Engineer: The target is the bacterial mRNA interferase YafQ: MYTLRMQGKFKRDLKLCAKRGYDMSLMWYAAGMLYETGILPPMYLTHRLKGKFSGYYECHITPDWLLIWYISGNEIVFVSTGTHSDLLDR

The starting nanobody is: EVQLVESGGGLVQPGRSLTLSCAASGFTFVISRMGWYRQAPGKQRELVAAIQPDMTDYADSVKGRFTISRDNAKNSIYLQMNSLRPEDTALYYCAARDALRGRTYWGQGTQVTVSS

The two are predicted to dock like this:
């Protein structure tokens, strides 16, 4: 298990997702797996980001719903979540 | 093994304050929906307050008087109960919803009695 941290942007993003009527149980299911093992099943399409976001990971909660995090030592840090237009560009 | 351990209940006079604590272990505390429920004699168990990271929810009957909070470092939630009334008398349960396991866990409860 990791020590979990949520950045301020991630917390605001969660509120926006909930307001949009997203099924937040899908987010917490994925977050739970990441918290416990740092690993998601292949259908989440997890990959590492490159360039200025090197060291960050991205997955798809649903096809249009992204989650971004990184791991530092035994800490997992949730950075942002939402649609492609809401989040980091390529 | 999931454990939820409530404490802080007792007998208090109307208008006074009381703080309940719930120490949690054995599940993903920081992302779980945590809450307090209560059951008075002859009544159904009802939600009092819940918290899931940045979102809180309160029963109408306790808004403005009760405040739920969480301390991720201690794996604990708290219920600050101000301006207590006799109708707040109930057995108060800590509850946790673990989305990863699809399960709801309950503590054994702590008694709060508001009486002069």
């Amino acid at each position: 298990m990791y020590t979990l941290r949520m950045q301020g942007k991630f917390k605001r993003d969660l509120k926006l997702c909930a307001k949009r009527g997203y099924d937040m149980s899908l987010m917490w299911y994925a977050a739970g797996m990441l918290y416990e093992t740092g690993i998601l099943p292949p259908m989440y399409l997890t990959h590492r980001l490159k360039g200025k976001f090197s060291g960050y990971y991205e997955c798809h909660i649903t096809p249009d719903w992204l989650l971004i995090w990184y791991i530092s030592g035994n800490e997992i840090v949730f950075v942002s979540t939402g649609t492609h237009s809401d989040l980091l560009d390529r | 093994e999931v454990q939820l351990v409530e404490s802080g209940g007792g007998l208090v006079q109307p208008g006074r304050s009381l703080t309940l604590s719930c120490a949690a272990s054995g599940f993903t505390f920081v992302i779980s929906r945590m809450g307090w429920y209560r059951q008075a004699p002859g009544k159904q168990r009802e939600l009092v307050a819940a918290i899931q990271p940045d979102m809180t929810d309160y029963a109408d009957s306790v808004k403005g008087r009760f405040t739920i909070s969480r301390d991720n470092a201690k794996n604990s939630i708290y219920l600050q109960m101000n301006s207590l009334r006799p109708e707040d008398t109930a057995l108060y349960y800590c509850a946790a919803r673990d989305a990863l396991r699809g399960r709801t866990y309950w503590g054994q409860g702590t008694q709060v009695t508001v009486s002069s």

Analyst: Every structure and every change in binding described here is predicted, not measured.

Engineer: Numbering sequentially along each chain, what does R101L in the binder's CDR3 do?

Analyst: It is inferior by the score, so the starting nanobody remains the parent sequence. A positive charge gives way to a hydrophobic side chain, but neither version is placed reliably on the target, so contacts cannot explain the result.

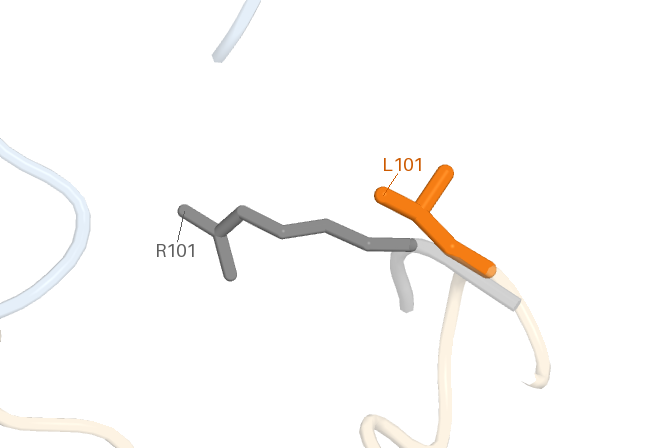
R101L is shown with the old binder laid onto the new pose, the old side chain gray and the new one orange; target residues, otherwise blue, are too distant to appear. Throughout, dashed lines are the polar contacts of just the one model drawn; only those that persist from model to model count as bonds in the text.

Engineer: What about L100D, next door?

Analyst: This variant is also inferior to the parent sequence. Aspartate puts a negative charge where leucine offers a nonpolar surface, and the binding arrangement stays uncertain.

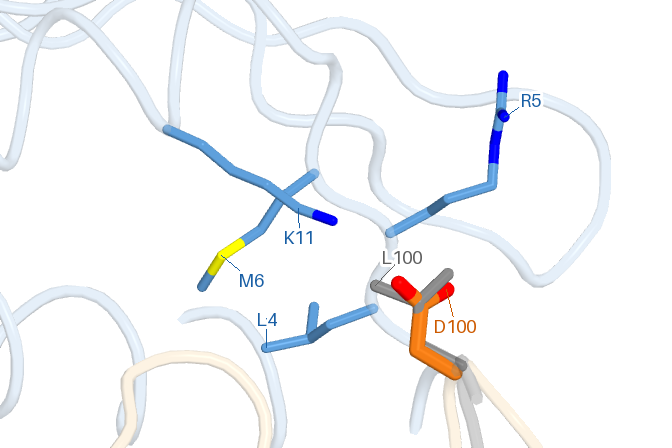
L100D is shown near target Leu4, Arg5, Met6 and Lys11, with the old binder laid onto the new pose.

Engineer: And L100S, polar but uncharged?

Analyst: By the score it is inferior. Both serine and aspartate shed hydrophobic bulk, which may matter here, though there is no dependable structure to support that inference.

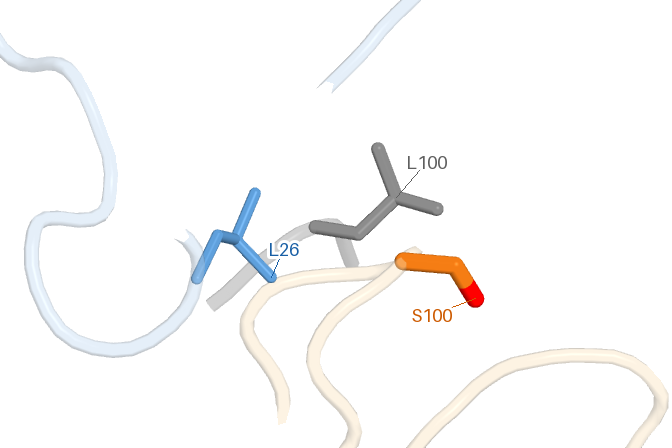
L100S is shown near target Leu26, with the old binder laid onto the new pose.

Engineer: How does I31R in CDR1 fare?

Analyst: It comes out inferior by the score. A compact hydrophobic residue becomes long and charged, but what it would face on the target is unresolved.

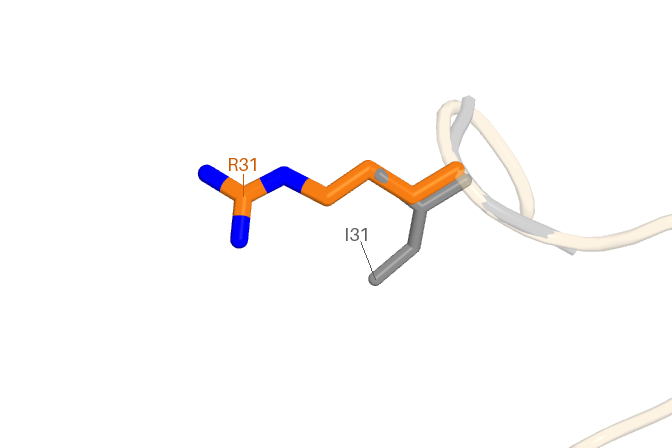
I31R is shown with the old binder laid onto the new pose and no target residue close enough to draw.

Engineer: What does T28I do in the same loop?

Analyst: It is about level with the parent sequence and is not kept. Isoleucine preserves threonine's branching and removes its hydroxyl, without settling how the nanobody sits.

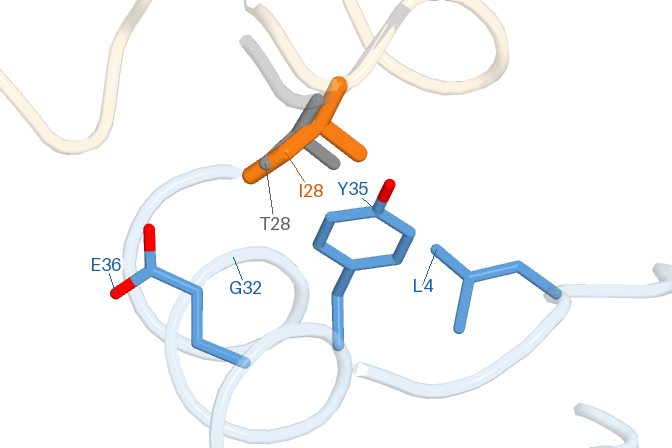
T28I is shown with target Leu4, Gly32, Tyr35 and Glu36.

Engineer: And I31L?

Analyst: That substitution is inferior by the score. Leucine has the same size as isoleucine but branches farther from the backbone, so shape may matter here. The modelled contacts are too uncertain to confirm it.

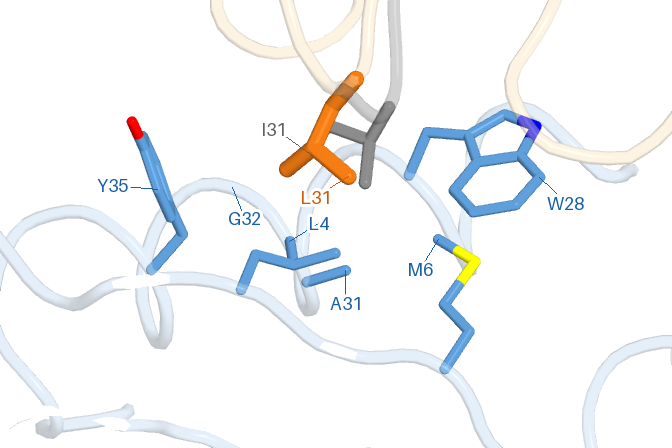
I31L is shown with target residues including Trp28, Ala31, Gly32 and Tyr35.

Engineer: What happens with an aromatic ring in CDR3, L100Y?

Analyst: The score is essentially unchanged, and leucine stays. Tyrosine may retain nonpolar surface that serine and aspartate lack, although this complex is also poorly defined.

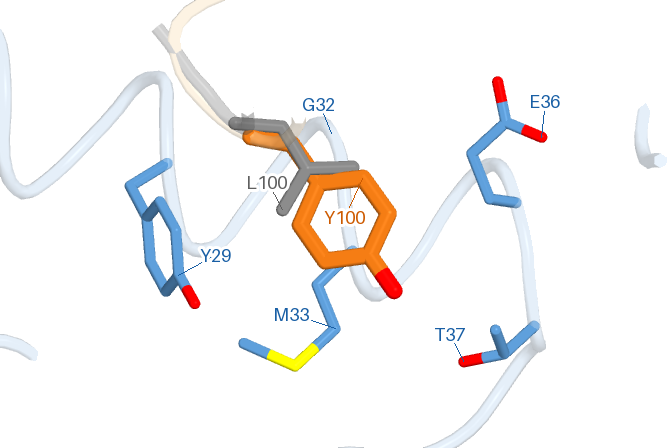
L100Y is shown with target Tyr29, Gly32, Met33, Glu36 and Thr37.

Engineer: And L100M?

Analyst: It is inferior to the parent sequence by the score. Methionine is nonpolar too, so hydrophobicity alone cannot account for the results at this position, and no trustworthy pose offers another explanation.

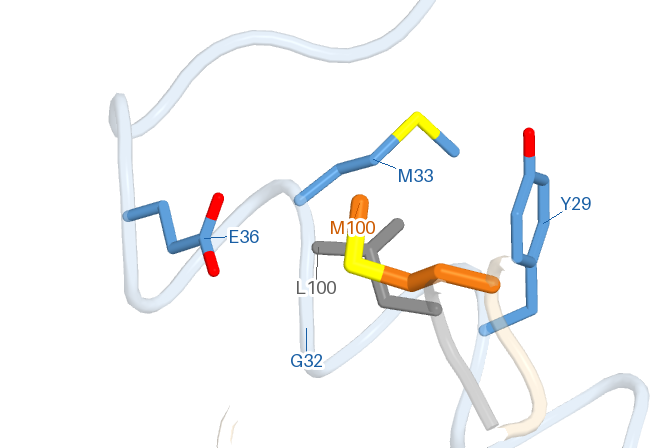
L100M is shown with target Tyr29, Gly32, Met33 and Glu36.

Engineer: What about V30L in CDR1?

Analyst: The two are comparable by the score, so valine is retained. Unlike the parent sequence, this variant can be placed on the target, with the longer leucine resting against target Leu4 in a strand. That contact brings no clear predicted gain.

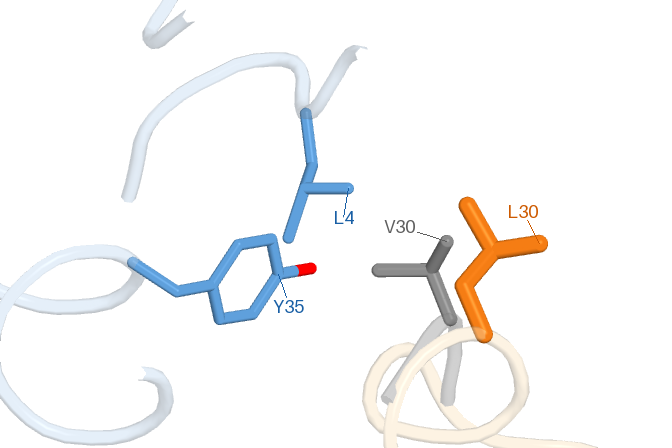
V30L is shown with target Leu4 and Tyr35.

Engineer: In CDR2, what does P53K do?

Analyst: It is inferior by the score. Lysine removes proline's backbone constraint and adds a long, charged side chain, but no reliable interface emerges to interpret.

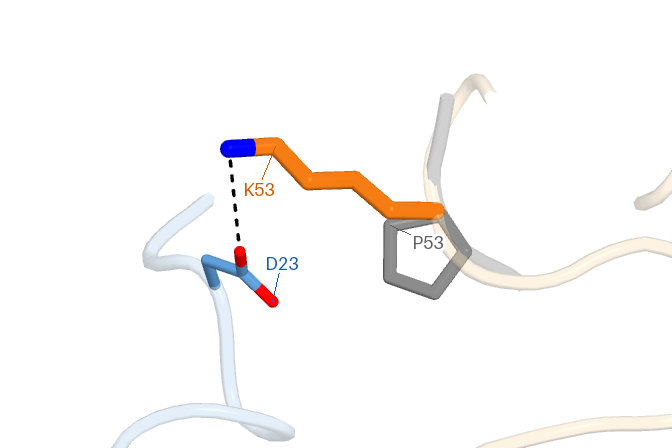
P53K is shown near target Asp23, with the old binder laid onto the new pose.

Engineer: Back in CDR3, how about R101H?

Analyst: This one is inferior too, leaving the parent sequence unchanged. Histidine, like leucine, lacks arginine's reach and dependable charge. Either could matter, but the binder's placement remains in doubt.

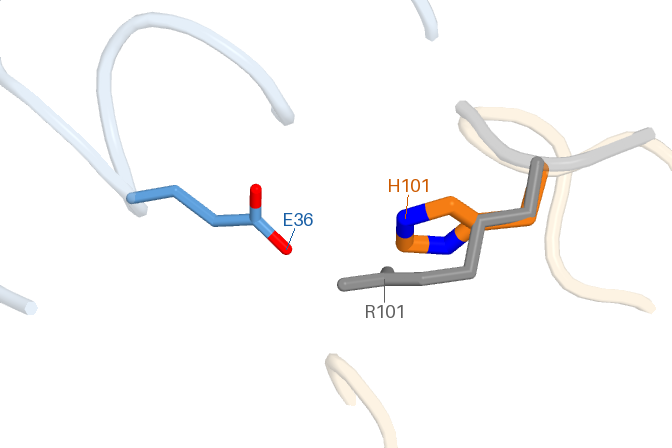
R101H is shown with target Glu36.

Engineer: And P53G in CDR2?

Analyst: It is superior by the score and becomes the parent sequence. The nanobody now has a well-defined pose, in which its Gly53 only grazes target Met6 and Trp28. With so little direct contact, the benefit probably comes from freeing space or letting the loop change shape. Removing proline is not sufficient, since lysine does that as well.

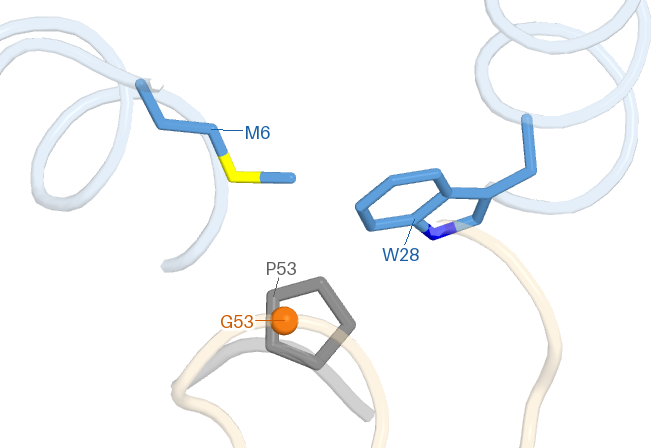
P53G is shown with target Met6 and Trp28.

Engineer: With that glycine in place, what does D54F do?

Analyst: The variant is superior by the score and is carried forward. Binder Asp54 lies against target Lys11 and forms a salt bridge with it. Phenylalanine gives up the charge pair but touches target Met6 on a strand and Lys11, Leu14 and Lys15 on a helix. Lysines have long hydrocarbon stems, so this patch can suit a ring. The broader packing seems to outweigh both that lost bridge and another that disappears, between binder Arg101 and target Glu36.

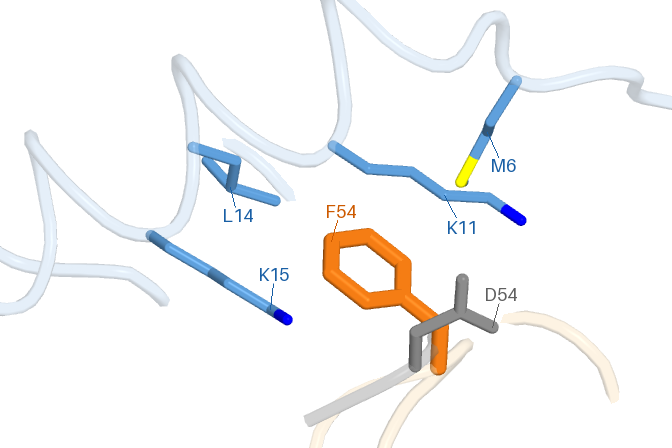
D54F is shown with target Met6, Lys11, Leu14 and Lys15.

Engineer: What about T28W in CDR1?

Analyst: It is far inferior by the score and is dropped. In the parent sequence, Thr28 sits against target Tyr35 and hydrogen-bonds to target Glu36. With tryptophan, the binder can no longer be placed with confidence. The ring may be too bulky for this spot, which would fit the smaller isoleucine being tolerated in the starting nanobody.

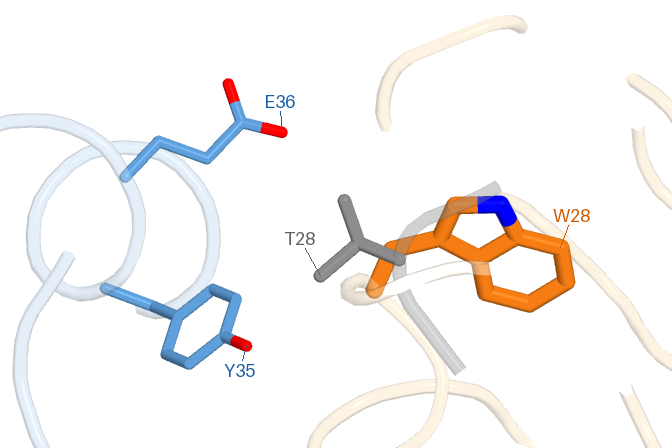
T28W is shown with target Tyr35 and Glu36.

Engineer: And I31V?

Analyst: By the score it is far superior, and it joins the parent sequence. Binder Ile31 contacts target Trp28 and Gly32, while valine keeps both and adds target Ala31 despite being one carbon smaller. Alanine and glycine leave a shallow surface on this helix, and a short branched side chain plausibly settles closer to it. That would also fit the earlier setbacks with the longer leucine and arginine.

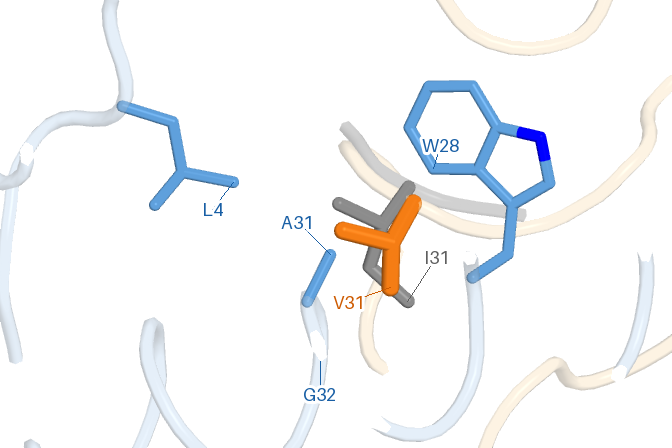
I31V is shown with target Leu4, Trp28, Ala31 and Gly32.

Engineer: What does G53Y do in CDR2?

Analyst: It is far inferior by the score, so glycine stays. Binder Gly53 just brushes target Trp28. Tyrosine presses against target Met6 and Trp28 and hydrogen-bonds to the backbone of target Leu4, while binder Gln52 gains a hydrogen bond to target Trp28. These added contacts do not explain the drop. Since glycine also outdoes proline, and lysine falls below proline, the loop may need its small size or backbone freedom.

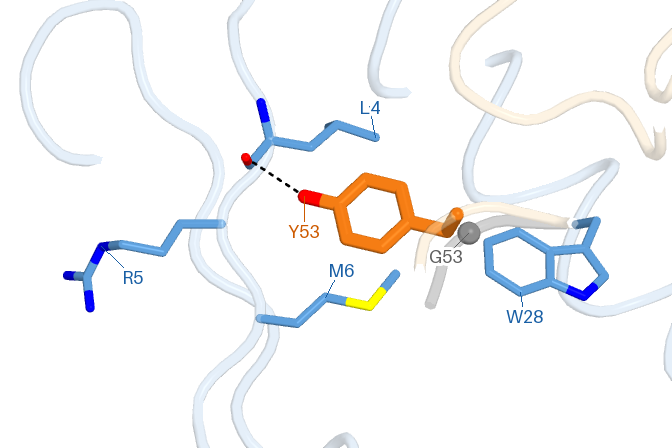
G53Y is shown with target Leu4, Arg5, Met6 and Trp28.

Engineer: How does L100M fare on the current parent sequence?

Analyst: Here it is superior by the score and is kept. Binder Leu100 touches target Tyr29, Gly32, Met33 and Glu36, and methionine keeps all but the glutamate. Its flexible, unbranched chain may fit the uncharged part of the helix better. The same substitution is inferior in the starting nanobody, so its value apparently depends on the interface that the intervening changes establish.

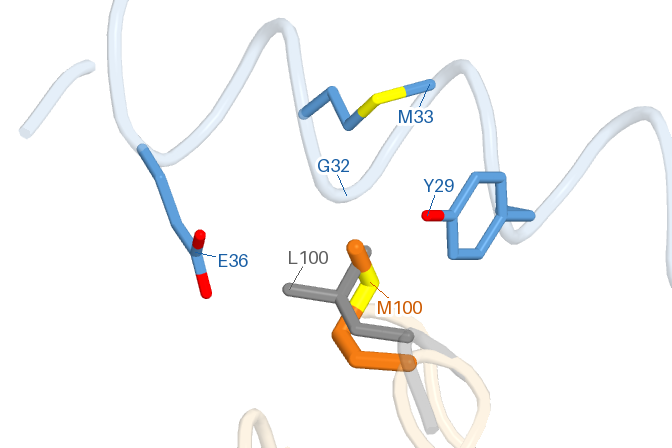
L100M is shown with target Tyr29, Gly32, Met33 and Glu36.

Engineer: What about F54D, restoring the aspartate in CDR2?

Analyst: The reversal is inferior by the score, and phenylalanine remains. Aspartate recovers the salt bridge to target Lys11 but loses target Met6, Leu14 and Lys15, and binder Met100 also parts from target Met33. This again suggests that covering the patch is worth more than pairing with one charge.

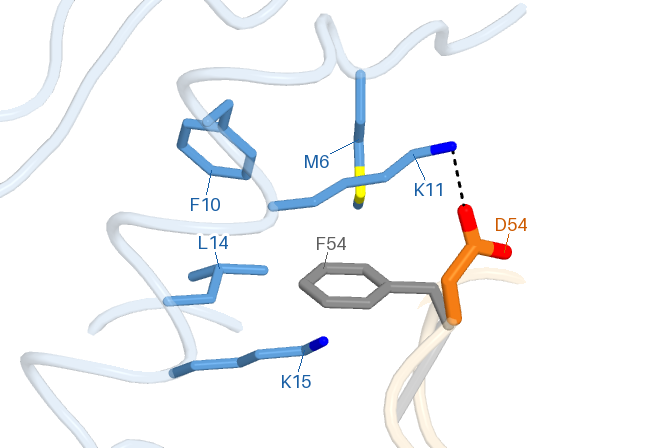
F54D is shown with target Met6, Phe10, Lys11, Leu14 and Lys15.

Engineer: And V30W in CDR1?

Analyst: That variant is far inferior by the score and is not adopted. Binder Val30 rests on target Tyr35, whereas tryptophan leaves the whole pose uncertain. Crowding is a reasonable inference, given that the more modest leucine makes little difference in the starting nanobody.

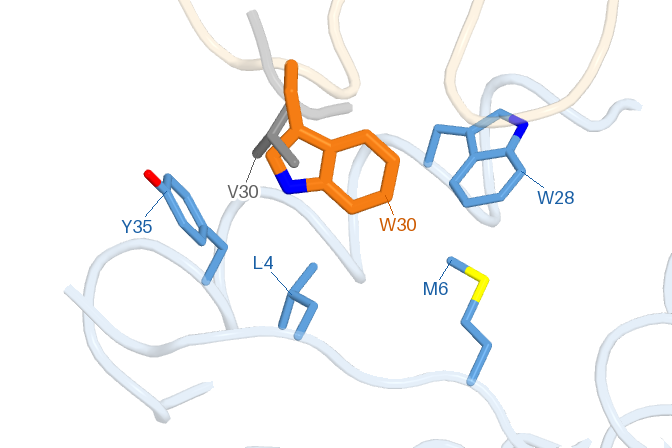
V30W is shown with target Leu4, Met6, Trp28 and Tyr35.

Engineer: Which design is best overall?

Analyst: It carries I31V+P53G+D54F+L100M, is far superior to the start by the score, and has a confidently predicted interface. Its sequence is: EVQLVESGGGLVQPGRSLTLSCAASGFTFVVSRMGWYRQAPGKQRELVAAIQGFMTDYADSVKGRFTISRDNAKNSIYLQMNSLRPEDTALYYCAARDAMRGRTYWGQGTQVTVSS

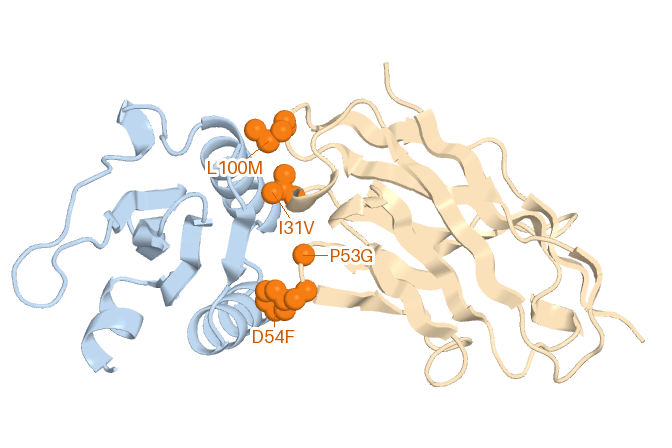
The whole final complex is shown with the target pale blue, the binder pale orange and the side chains that differ from the start as orange spheres.

Engineer: What does this target want from a binder?

Analyst: The predictions favor compact CDR1 side chains along the target's helical surface from Trp28 to Glu36. Binder Val31 fits against target Trp28, Ala31 and Gly32, binder Val30 and Thr28 meet target Tyr35, and the threonine hydrogen-bonds to target Glu36. Once the rest of the interface is in place, they favor a flexible, nonpolar Met100 in CDR3 against target Tyr29, Gly32 and Met33.

In CDR2, they favor glycine at 53 beside an aromatic Phe54 that covers target Met6, Lys11, Leu14 and Lys15. Binder Gln52 also contacts target Trp28, and binder Met55 contacts target Leu14 and Lys15, though no variant tests either.

On the binder, the predictions argue against tryptophan at 28 or 30, longer side chains at 31, tyrosine or lysine at 53, and trading the ring at 54 for a salt bridge. With less structural support, they also disfavor small polar residues at 100 and leucine or histidine in place of Arg101.